# Editing a minibinder against a nucleoside-diphosphate-sugar epimerase

The target is a nucleoside-diphosphate-sugar epimerase from Pseudomonadota.

Target sequence: MTTDHDVRVLALADSMHRVRFRDRIEMVPGDVLDPVSLAEAARGVDLVFHTALVSPTPTLWADTLDAVNVTGTRNLIAACAGSARRMVMVTSNNIYGLHRSPAMWPLLDDDPRHAHGNPTQVAESESLIAAEDALMDAGATGKLDYAILRPTVIAGRKCPAIETMVSTVLRNQPAQIEMQRRLWDVMQWTHGKDLARAALLVAEDDRARNQCFLVAGEEPITLYDIQAMVWDILNVGRTDNPVTELASRNNIGLVKREPRKLKALGWRAEIPVRDCIEEVLGRLDFASSESIRLPAYMLED

Starting binder: GMTIKEMEKEVLELLIELNENKDEKEFKKILQRILKLVREINRKNPDKDPDVEFFLTFTYVMIPFIATGGNFFLQ

Computed backbone of the complex, before any changes:
């Protein structure tokens, strides 16, 4: 029962502003590879939100990925066991495998986990599965109760993937548009605000204790759907745009992720991808590709 | 040498190959080729042509998108 009490919350990474319970929030940044920092941060904490898991880059994958994701998760569990009543950990729907045939429709919360894809996708999935296993073991042994959220692609105020898709349309970049079409016919998205509502729900709901949850938007969204939405919002007639000629194609290879367990708790995705696109379009008239700083691995040997 | 446009075309094809490749040795080779081309494109663009700068940004976003299958953690 939390209606009459202030809750001390440990939140990691940039999502700290989304973790607010009543009038008192202690937002403590921490380094998951620094046990001393974590021990200080965890003192007196009631709830923990672990969003400090990382994705692979050309210089950080395979063995080094496990160091951050698995060791970091174990350090956080050790720091919070005995004080926190629940950890909410955010992993990814990648742990189910990136592509499935329609014969597996729909994909549900408790379906088997499966690391599948290209080598970096497999490495990420394996590290996330291992991090989940560490937390699930803590739950099974009574050390720390948990809830695990497995979101689809996260969209929000800052979404480089959507910004890039929108920009390829605005800048009339047909080769990049065609490459994106050939690359990946994607998917479901989770708005960051919808993810935050799911996190708050599973942090407090007794039915969410020691459970894993898909988080997903309602619609499978392809590259063509996003580009068609950009066009529709801008009212731009693009008769010379190859995307226009291909907009009617429906090439869905994704098994729909159905967040049945969250829906049973009363959660629903509320913010469609179209709203995200509208927000991005409002910013892109001001922002250019020249304002984005390239990471060192793209500039230096 | 290759022109910027020629290098850009090769990068786009290599990004598709990168995504589909399940062999770790070949995946690393393709990735290194992409990074080499991106660095060379950047070196040949001292005046920061906006379309070339957008191509570099596009590639920067697509690499982690491919690496995670689109499901990477946003900050």
């Amino acid at each position: 029962m939390t209606t009459d009490h202030d809750v001390r919350v440990l939140a990691l990474a940039d999502s700290m502003h989304r973790v607010r319970f009543r009038d008192r929030i202690e937002m403590v940044p921490g380094d998951v590879l620094d046990p001393v920092s974590l021990a200080e941060a965890a003192r007196g904490v009631d709830l923990v939100f672990h969003t400090a898991l990382v994705s692979p880059t050309p210089t950080l994958w395979a063995d080094t990925l496990d160091a951050v994701n698995v060791t970091g998760t174990r350090n956080l569990i050790a720091a919070c066991a005995g004080s926190a009543r629940r950890m909410v950990m955010v992993t990814s729907n990648n742990i189910y495998g990136l592509h499935r045939s329609p014969a597996m429709w729909p994909l549900l919360d408790d379906d088997p986990r499966h690391a599948h894809g290209n080598p970096t996708q497999v490495a990420e999935s394996e590290s996330l599965i291992a991090a989940e296993d560490a937390l699930m073991d803590a739950g099974a042994t009574g050390k720390l109760d948990y809830a695990i959220l497995r979101p689809t692609v996260i969209a929000g105020r800052k979404c480089p993937a959507i910004e890039t898709m929108v920009s390829t349309v605005l800048r009339n970049q047909p080769a990049q548009i065609e490459m994106q079409r050939r690359l990946w016919d994607v998917m479901q998205w989770t708005h960051g605000k919808d993810l935050a509502r799911a996190a708050l729900l599973v942090a407090e709901d007794d039915r969410a204790r020691n459970q894993c949850f898909l988080v997903a938007g309602e619609e499978p969204i392809t590259l063509y759907d996003i580009q068609a939405m950009v066009w529709d919002i801008l009212n731009v007639g693009r008769t010379d745009n190859p995307v226009t000629e291909l907009a009617s194609r429906n090439n869905i290879g994704l098994v729909k992720r159905e967040p049945r367990k969250l829906k049973a708790l009363g959660w629903r995705a509320e913010i469609p991808v179209r709203d995200c696109i509208e927000e991005v379009l409002g910013r892109l008239d001001f922002a250019s590709s020249e304002s984005i700083r390239l990471p060192a691995y793209m500039l230096e040997d | 040498g290759m022109t910027i446009k020629e290098m850009e075309k090769e990068v786009l094809e290599l990004l598709i190959e990168l995504n589909e490749n399940k062999d770790e040795k070949e995946f690393k080779k393709i990735l290194q080729r992409i990074l080499k081309l991106v660095r060379e494109i950047n070196r040949k663009n001292p005046d920061k042509d906006p379309d070339v700068e957008f191509f570099l940004t596009f590639t920067y976003v697509m690499i982690p998108f491919i690496a995670t299958g689109g499901n990477f953690f946003l900050q």

Every structure and outcome here is computed, and none is measured.

## Isoleucine 16 to lysine, leucine 18 to alanine

In the binder's first helix, Ile16 rests against the target's Met179 and Arg182, while Leu18 only grazes its Asn118. Once both edits are introduced, the design is predicted to bind more weakly.

No reliable bound structure emerges. Lysine may be repelled by Arg182, but either edit could be responsible.

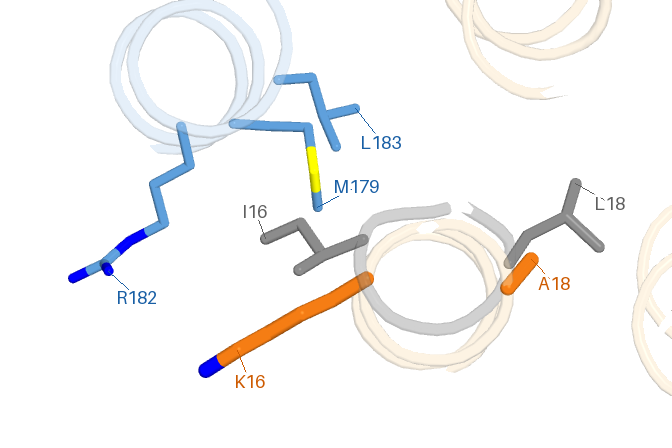
Isoleucine 16 to lysine and leucine 18 to alanine near Met179, Arg182 and Leu183, with old side chains gray, new ones orange and target residues blue. These views use one predicted model apiece and draw its polar contacts as dashes; only those that persist from model to model count as bonds in the text.

## Arginine 39 to histidine, aspartate 51 to asparagine

Arg39, in the second helix, hydrogen-bonds to the target's backbone and forms a salt bridge with its Asp301. Asp51, in the third, pairs with target Arg171. With these edits, predicted affinity falls.

His39 touches only target Leu299, and neutral Asn51 hardly reaches Arg171. Losing both charge pairs is a plausible cause.

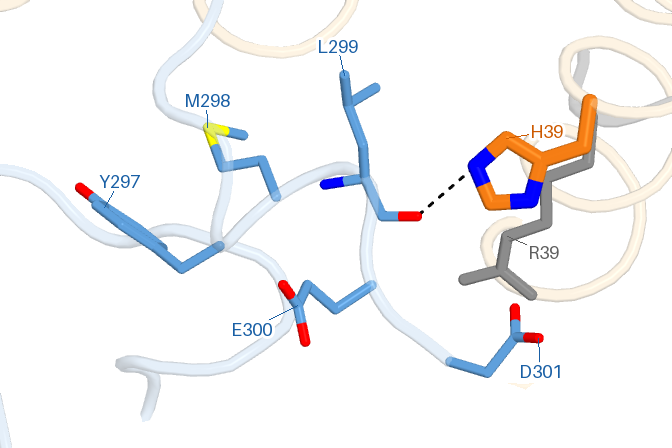
Arginine 39 to histidine beside target residues Tyr297 through Asp301.

## Alanine 67 to methionine

Let's talk about Ala67, in the third helix, which touches target Thr120 and uses its backbone to hydrogen-bond with Thr120 and Gln121. Methionine here is predicted to help binding greatly.

Met67 keeps those bonds and also reaches the target's Pro56, Thr57 and Pro58. Its long, flexible, nonpolar side chain probably fills space that alanine leaves empty. This variant becomes the best design so far.

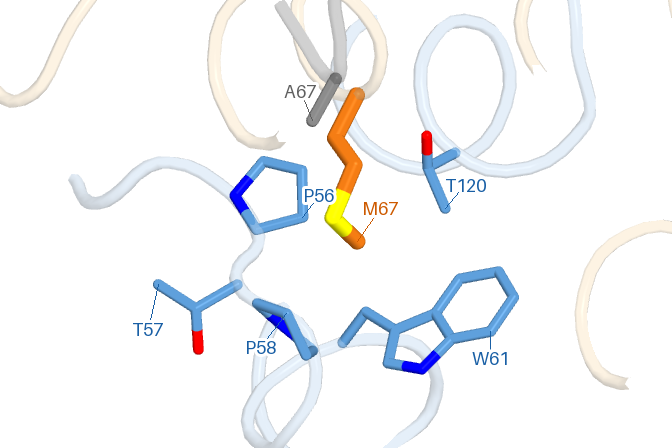
Alanine 67 to methionine among target Pro56, Thr57, Pro58, Trp61 and Thr120.

## Isoleucine 63 to valine

Ile63, a helical turn earlier, leans on target Pro58. Set against the best design so far, the valine variant is about equal in predicted binding.

Valine still reaches the proline, so isoleucine's extra carbon seems dispensable. The edit is not kept.

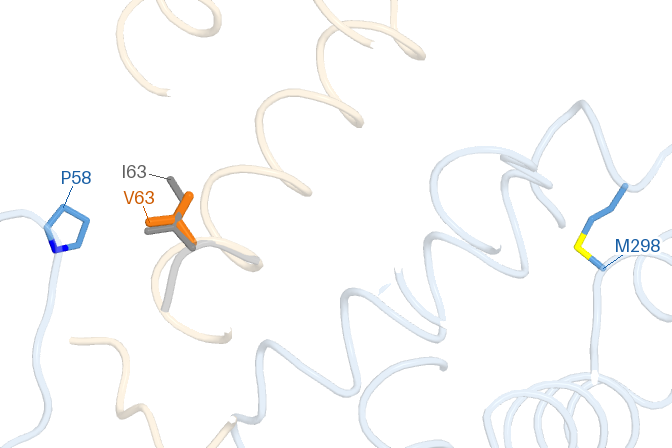
Isoleucine 63 to valine near target Pro58 and Met298.

## Phenylalanine 27 to leucine, phenylalanine 73 to isoleucine

Phe27, in the second helix, contacts the target's Trp61, Asn118, Pro119 and Thr120. Phe73, in the binder's tail, has no stable partner on the target. Once both are replaced, the modelled binding becomes much weaker.

The binder shifts, Leu27 misses Asn118, and binder Ile66 loses its backbone hydrogen bond to that residue. A broad ring may suit this patch better, though the tail edit could also contribute.

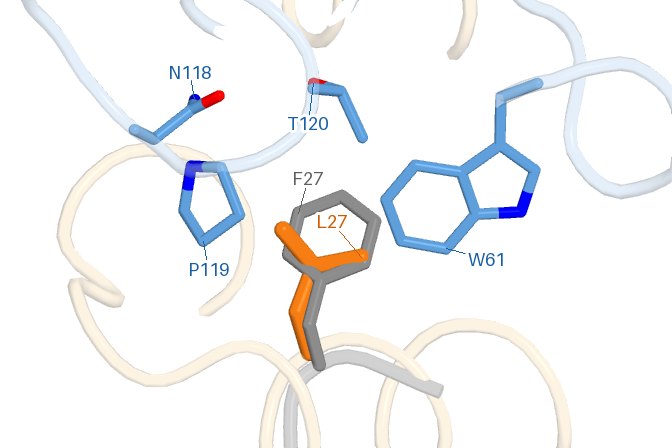
Phenylalanine 27 to leucine beside target Trp61, Asn118, Pro119 and Thr120.

## Arginine 39 to leucine, proline 50 to threonine

Arg39 makes hydrogen bonds and a salt bridge at the end of the target chain, while binder Pro50 brushes target Arg171. With these edits, predicted affinity stays about where it was.

Leu39 gives up the polar bonds but still lies against target Leu299, Glu300 and Asp301, and Thr50 remains peripheral. Arginine's charge therefore looks optional, which suggests that the earlier decline came from Asn51 or from histidine's poorer packing. Neither edit is kept.

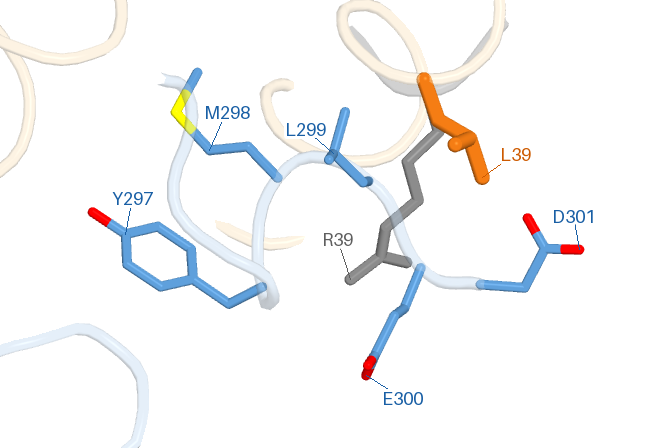
Arginine 39 to leucine beside target residues Tyr297 through Asp301.

## Leucine 18 to histidine

Next is the binder's Leu18, which only skims target Asn118. Histidine here is predicted to hurt binding badly.

His18 makes equally little contact, while the binder's distant Tyr60 loses target Ile292 and Leu294. The local contacts don't explain the drop. Perhaps a nonpolar residue here supports the binder's own fold.

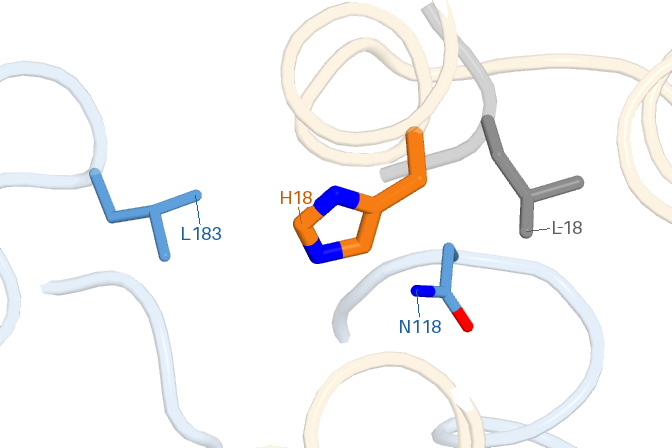
Leucine 18 to histidine near target Asn118 and Leu183.

## Leucine 56 to alanine

Leu56, in the third helix, sits against target Leu294. Compared with the best design so far, the alanine variant has much the same predicted binding.

Ala56 scarcely reaches Leu294, while binder Leu12 and Phe55 pick up target Gln176. The lost contact is apparently minor or compensated. Leucine stays.

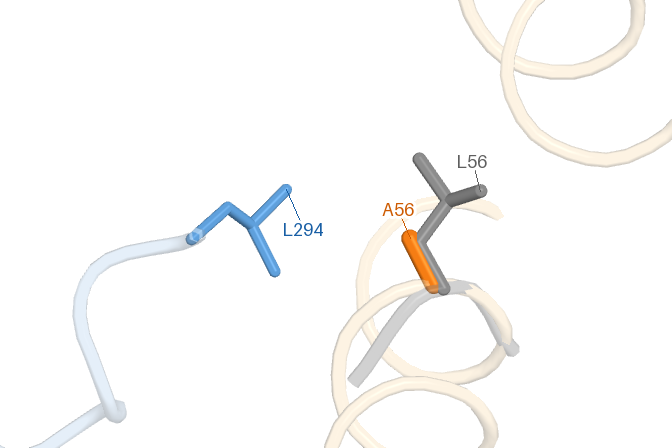
Leucine 56 to alanine beside target Leu294.

## Lysine 22 to threonine, aspartate 51 to glutamate

Lys22, in a binder loop, hydrogen-bonds to the backbone of target Gly117, and Asp51 pairs with target Arg171. Once these edits are introduced, the binder is predicted to be neither tighter nor weaker.

Thr22 loses the hydrogen bond. Glu51 preserves the salt bridge and adds a hydrogen bond to target Gln173. The changes may offset each other, or both may matter little. Neither is carried forward.

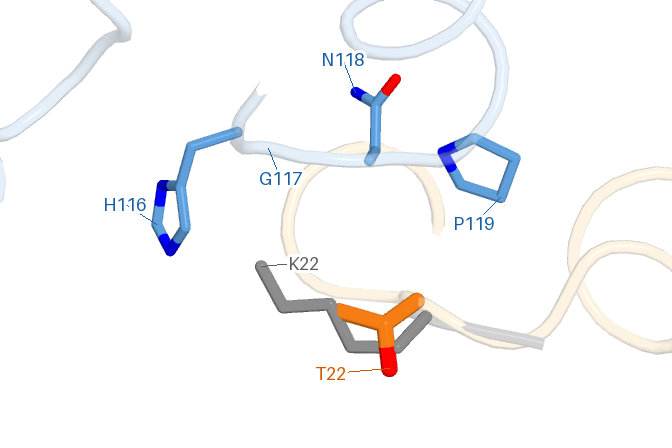
Lysine 22 to threonine beside target His116, Gly117, Asn118 and Pro119.

## Leucine 31 to valine

Leu31, in the second helix, presses on target Pro58. With valine there, computed affinity falls.

Val31 still meets the proline, but binder Lys22 loses target Gly117, and binder Glu24 loses target Trp61. Valine is shorter and less comfortable in a helix, so it may unsettle this part of the binder.

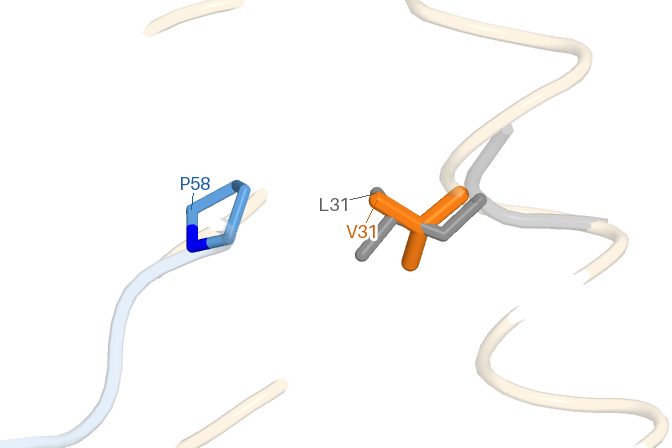
Leucine 31 to valine beside target Pro58.

## Isoleucine 16 to leucine, phenylalanine 27 to aspartate

Consider the binder's Ile16, against target Met179 and Arg182, and its Phe27, against target Trp61 and Asn118 through Thr120. Replacing both is predicted to hurt binding severely.

The model finds no convincing way to seat this variant. A small, charged aspartate beside tryptophan and proline is the likelier culprit, though the edits are not tested separately.

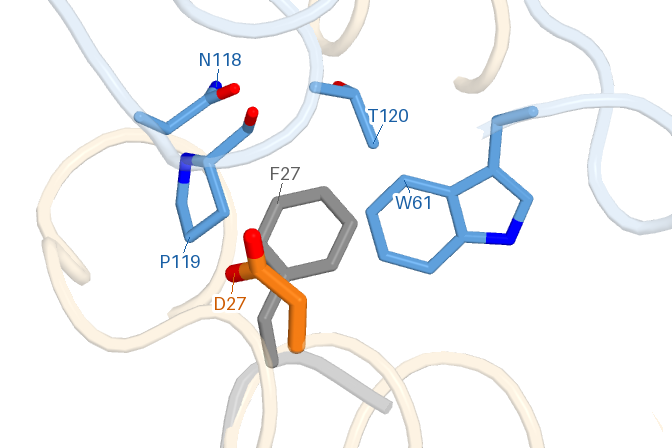
Phenylalanine 27 to aspartate, laid onto the earlier design's pose, beside target Trp61, Asn118, Pro119 and Thr120.

## Isoleucine 63 to tyrosine

The binder's Ile63 touches only target Pro58. Set against the best design so far, the tyrosine variant comes out inferior in predicted binding.

Tyr63 adds contacts with target Tyr297 and Met298, but binder Leu15 and Met62 both lose target Met179. Since the smaller valine is tolerated, the ring probably crowds the site and displaces packing elsewhere.

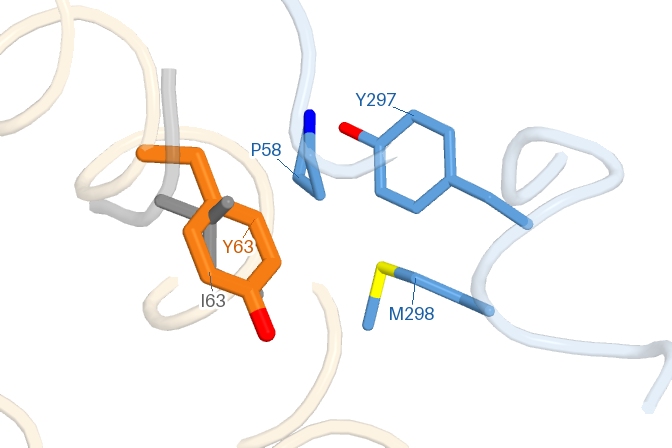
Isoleucine 63 to tyrosine among target Pro58, Tyr297 and Met298.

## Leucine 31 to alanine, methionine 67 to lysine

The binder's Leu31 and Met67 share target Pro58, and Met67 also covers Pro56, Thr57 and Thr120. Once both edits are introduced, the design is expected to bind far more weakly.

No trustworthy complex is predicted. Alanine removes nonpolar bulk and lysine brings charge to a largely nonpolar patch, so either or both could do the damage.

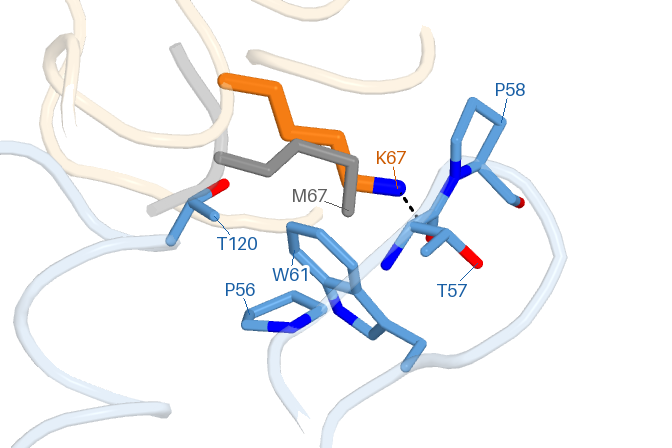
Methionine 67 to lysine with target Pro56, Thr57, Pro58, Trp61 and Thr120.

## Leucine 18 to phenylalanine, leucine 35 to lysine

Leu18 grazes target Asn118, and Leu35, in the second helix, lies against target Tyr297. With these edits, predicted affinity is essentially unchanged.

Phe18 stays at the margin, and its apparent tolerance fits a need for nonpolar bulk there. Lys35 hydrogen-bonds to the backbone of target Tyr297 and Glu300, but binder Arg39 loses its own bond to Tyr297, and Leu31 leaves target Pro58. Gains and losses may cancel. Neither edit is kept.

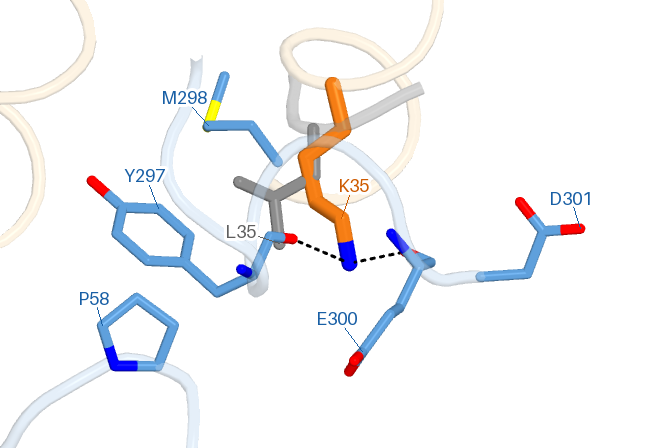
Leucine 35 to lysine near target Pro58, Tyr297, Met298, Glu300 and Asp301.

## Valine 61 to isoleucine

Let's turn to Val61, in the third helix, which contacts the target's Pro160, Thr164 and Trp184. Isoleucine is predicted to make little difference to binding.

Ile61 keeps the first two contacts and loses Trp184, so the added carbon seems to find no useful space. Valine stays.

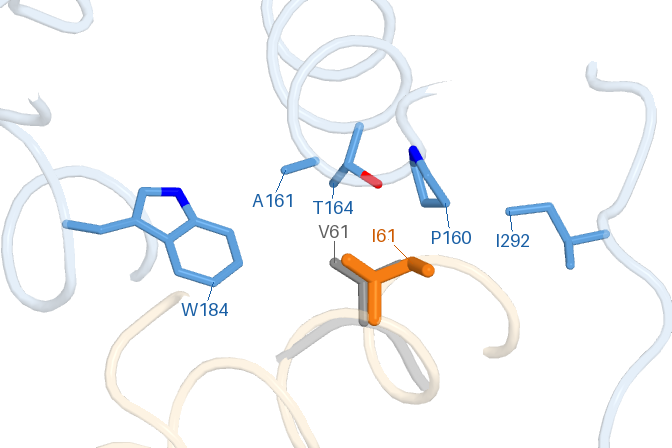
Valine 61 to isoleucine near target Pro160, Ala161, Thr164, Trp184 and Ile292.

## Tyrosine 60 to histidine, proline 64 to leucine

In the third helix, Tyr60 rests on the target's Ile292, Leu294, Pro295 and Met298, while Pro64 makes no lasting contact. Set against the best design so far, this variant shows superior predicted binding.

His60 keeps all those partners except Ile292, and Leu64 reaches target Thr57. Replacing proline may also steady the helix by restoring a backbone hydrogen-bond donor, but neither edit can be credited alone. Both join Met67 in the new best design so far.

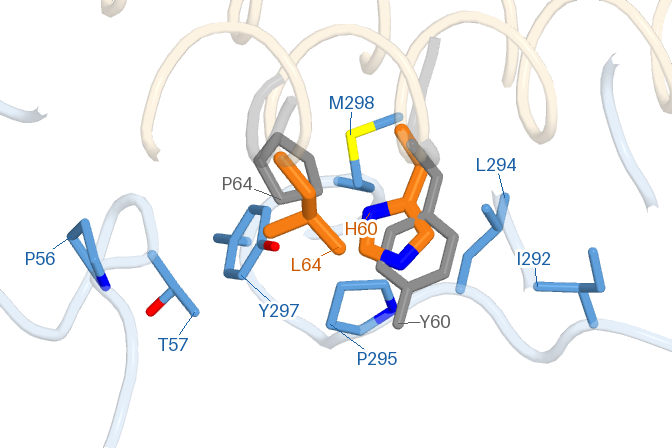
Tyrosine 60 to histidine and proline 64 to leucine, with target residues including Pro56, Thr57, Leu294, Pro295 and Met298.

## Phenylalanine 27 to isoleucine, leucine 35 to tyrosine

Phe27 spans target Trp61 and Asn118 through Thr120, while Leu35 now only brushes target Pro58, Tyr297 and Met298. Once both are replaced, predicted binding becomes much weaker.

Tyr35 settles against Pro58 and Tyr297, but Ile27 loses Asn118 and Thr120. Every variant lacking Phe27 fares much worse, which points to the ring, although each carries a second edit.

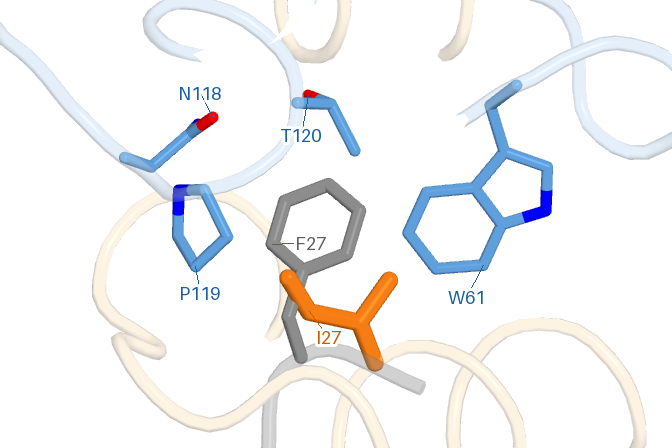
Phenylalanine 27 to isoleucine beside target Trp61, Asn118, Pro119 and Thr120.

## The best design overall

The best design carries alanine 67 to methionine, tyrosine 60 to histidine and proline 64 to leucine. Its interface is modelled with confidence, and it is predicted to bind far better than the starting binder.

Final binder: GMTIKEMEKEVLELLIELNENKDEKEFKKILQRILKLVREINRKNPDKDPDVEFFLTFTHVMILFIMTGGNFFLQ

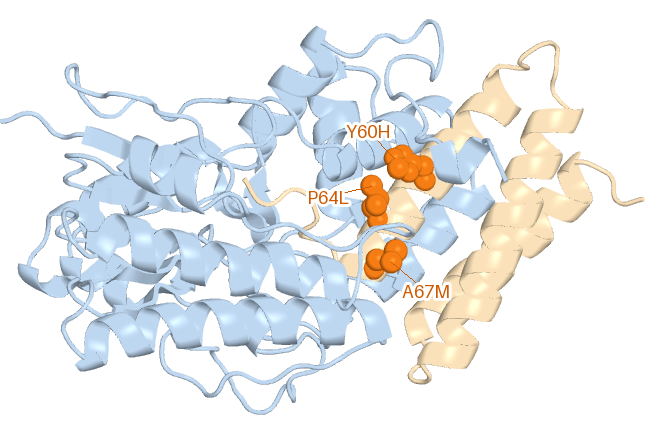
The final complex, with the target pale blue, the binder pale orange and the side chains that differ from the start as orange spheres.

## What this target wants from a binder

The predictions favor close, nonpolar packing around the target's Pro56 to Pro58 and Asn118 to Thr120. The clearest preference is for methionine at binder position 67, whose backbone also bonds to target Thr120 and Gln121. Around it, they favor leucine at 31, isoleucine or valine at 63, histidine at 60 paired with leucine at 64, and probably phenylalanine at 27.

Elsewhere on the binder, position 18 seems to need a large nonpolar residue despite barely meeting the target, and an acid at 51 preserves the salt bridge with target Arg171. Ile16 and the unedited Leu12, Leu15 and Phe58 cover target Met179, though their individual importance is unknown. Positions 22, 35, 39, 50, 56 and 61 each tolerate at least one substitution.

The predictions argue against histidine at 18, tyrosine at 63 and a shorter side chain at 31. Less certainly, because those edits come in pairs, they disfavor removing the ring at 27 or placing charge at 16, 27 or 67.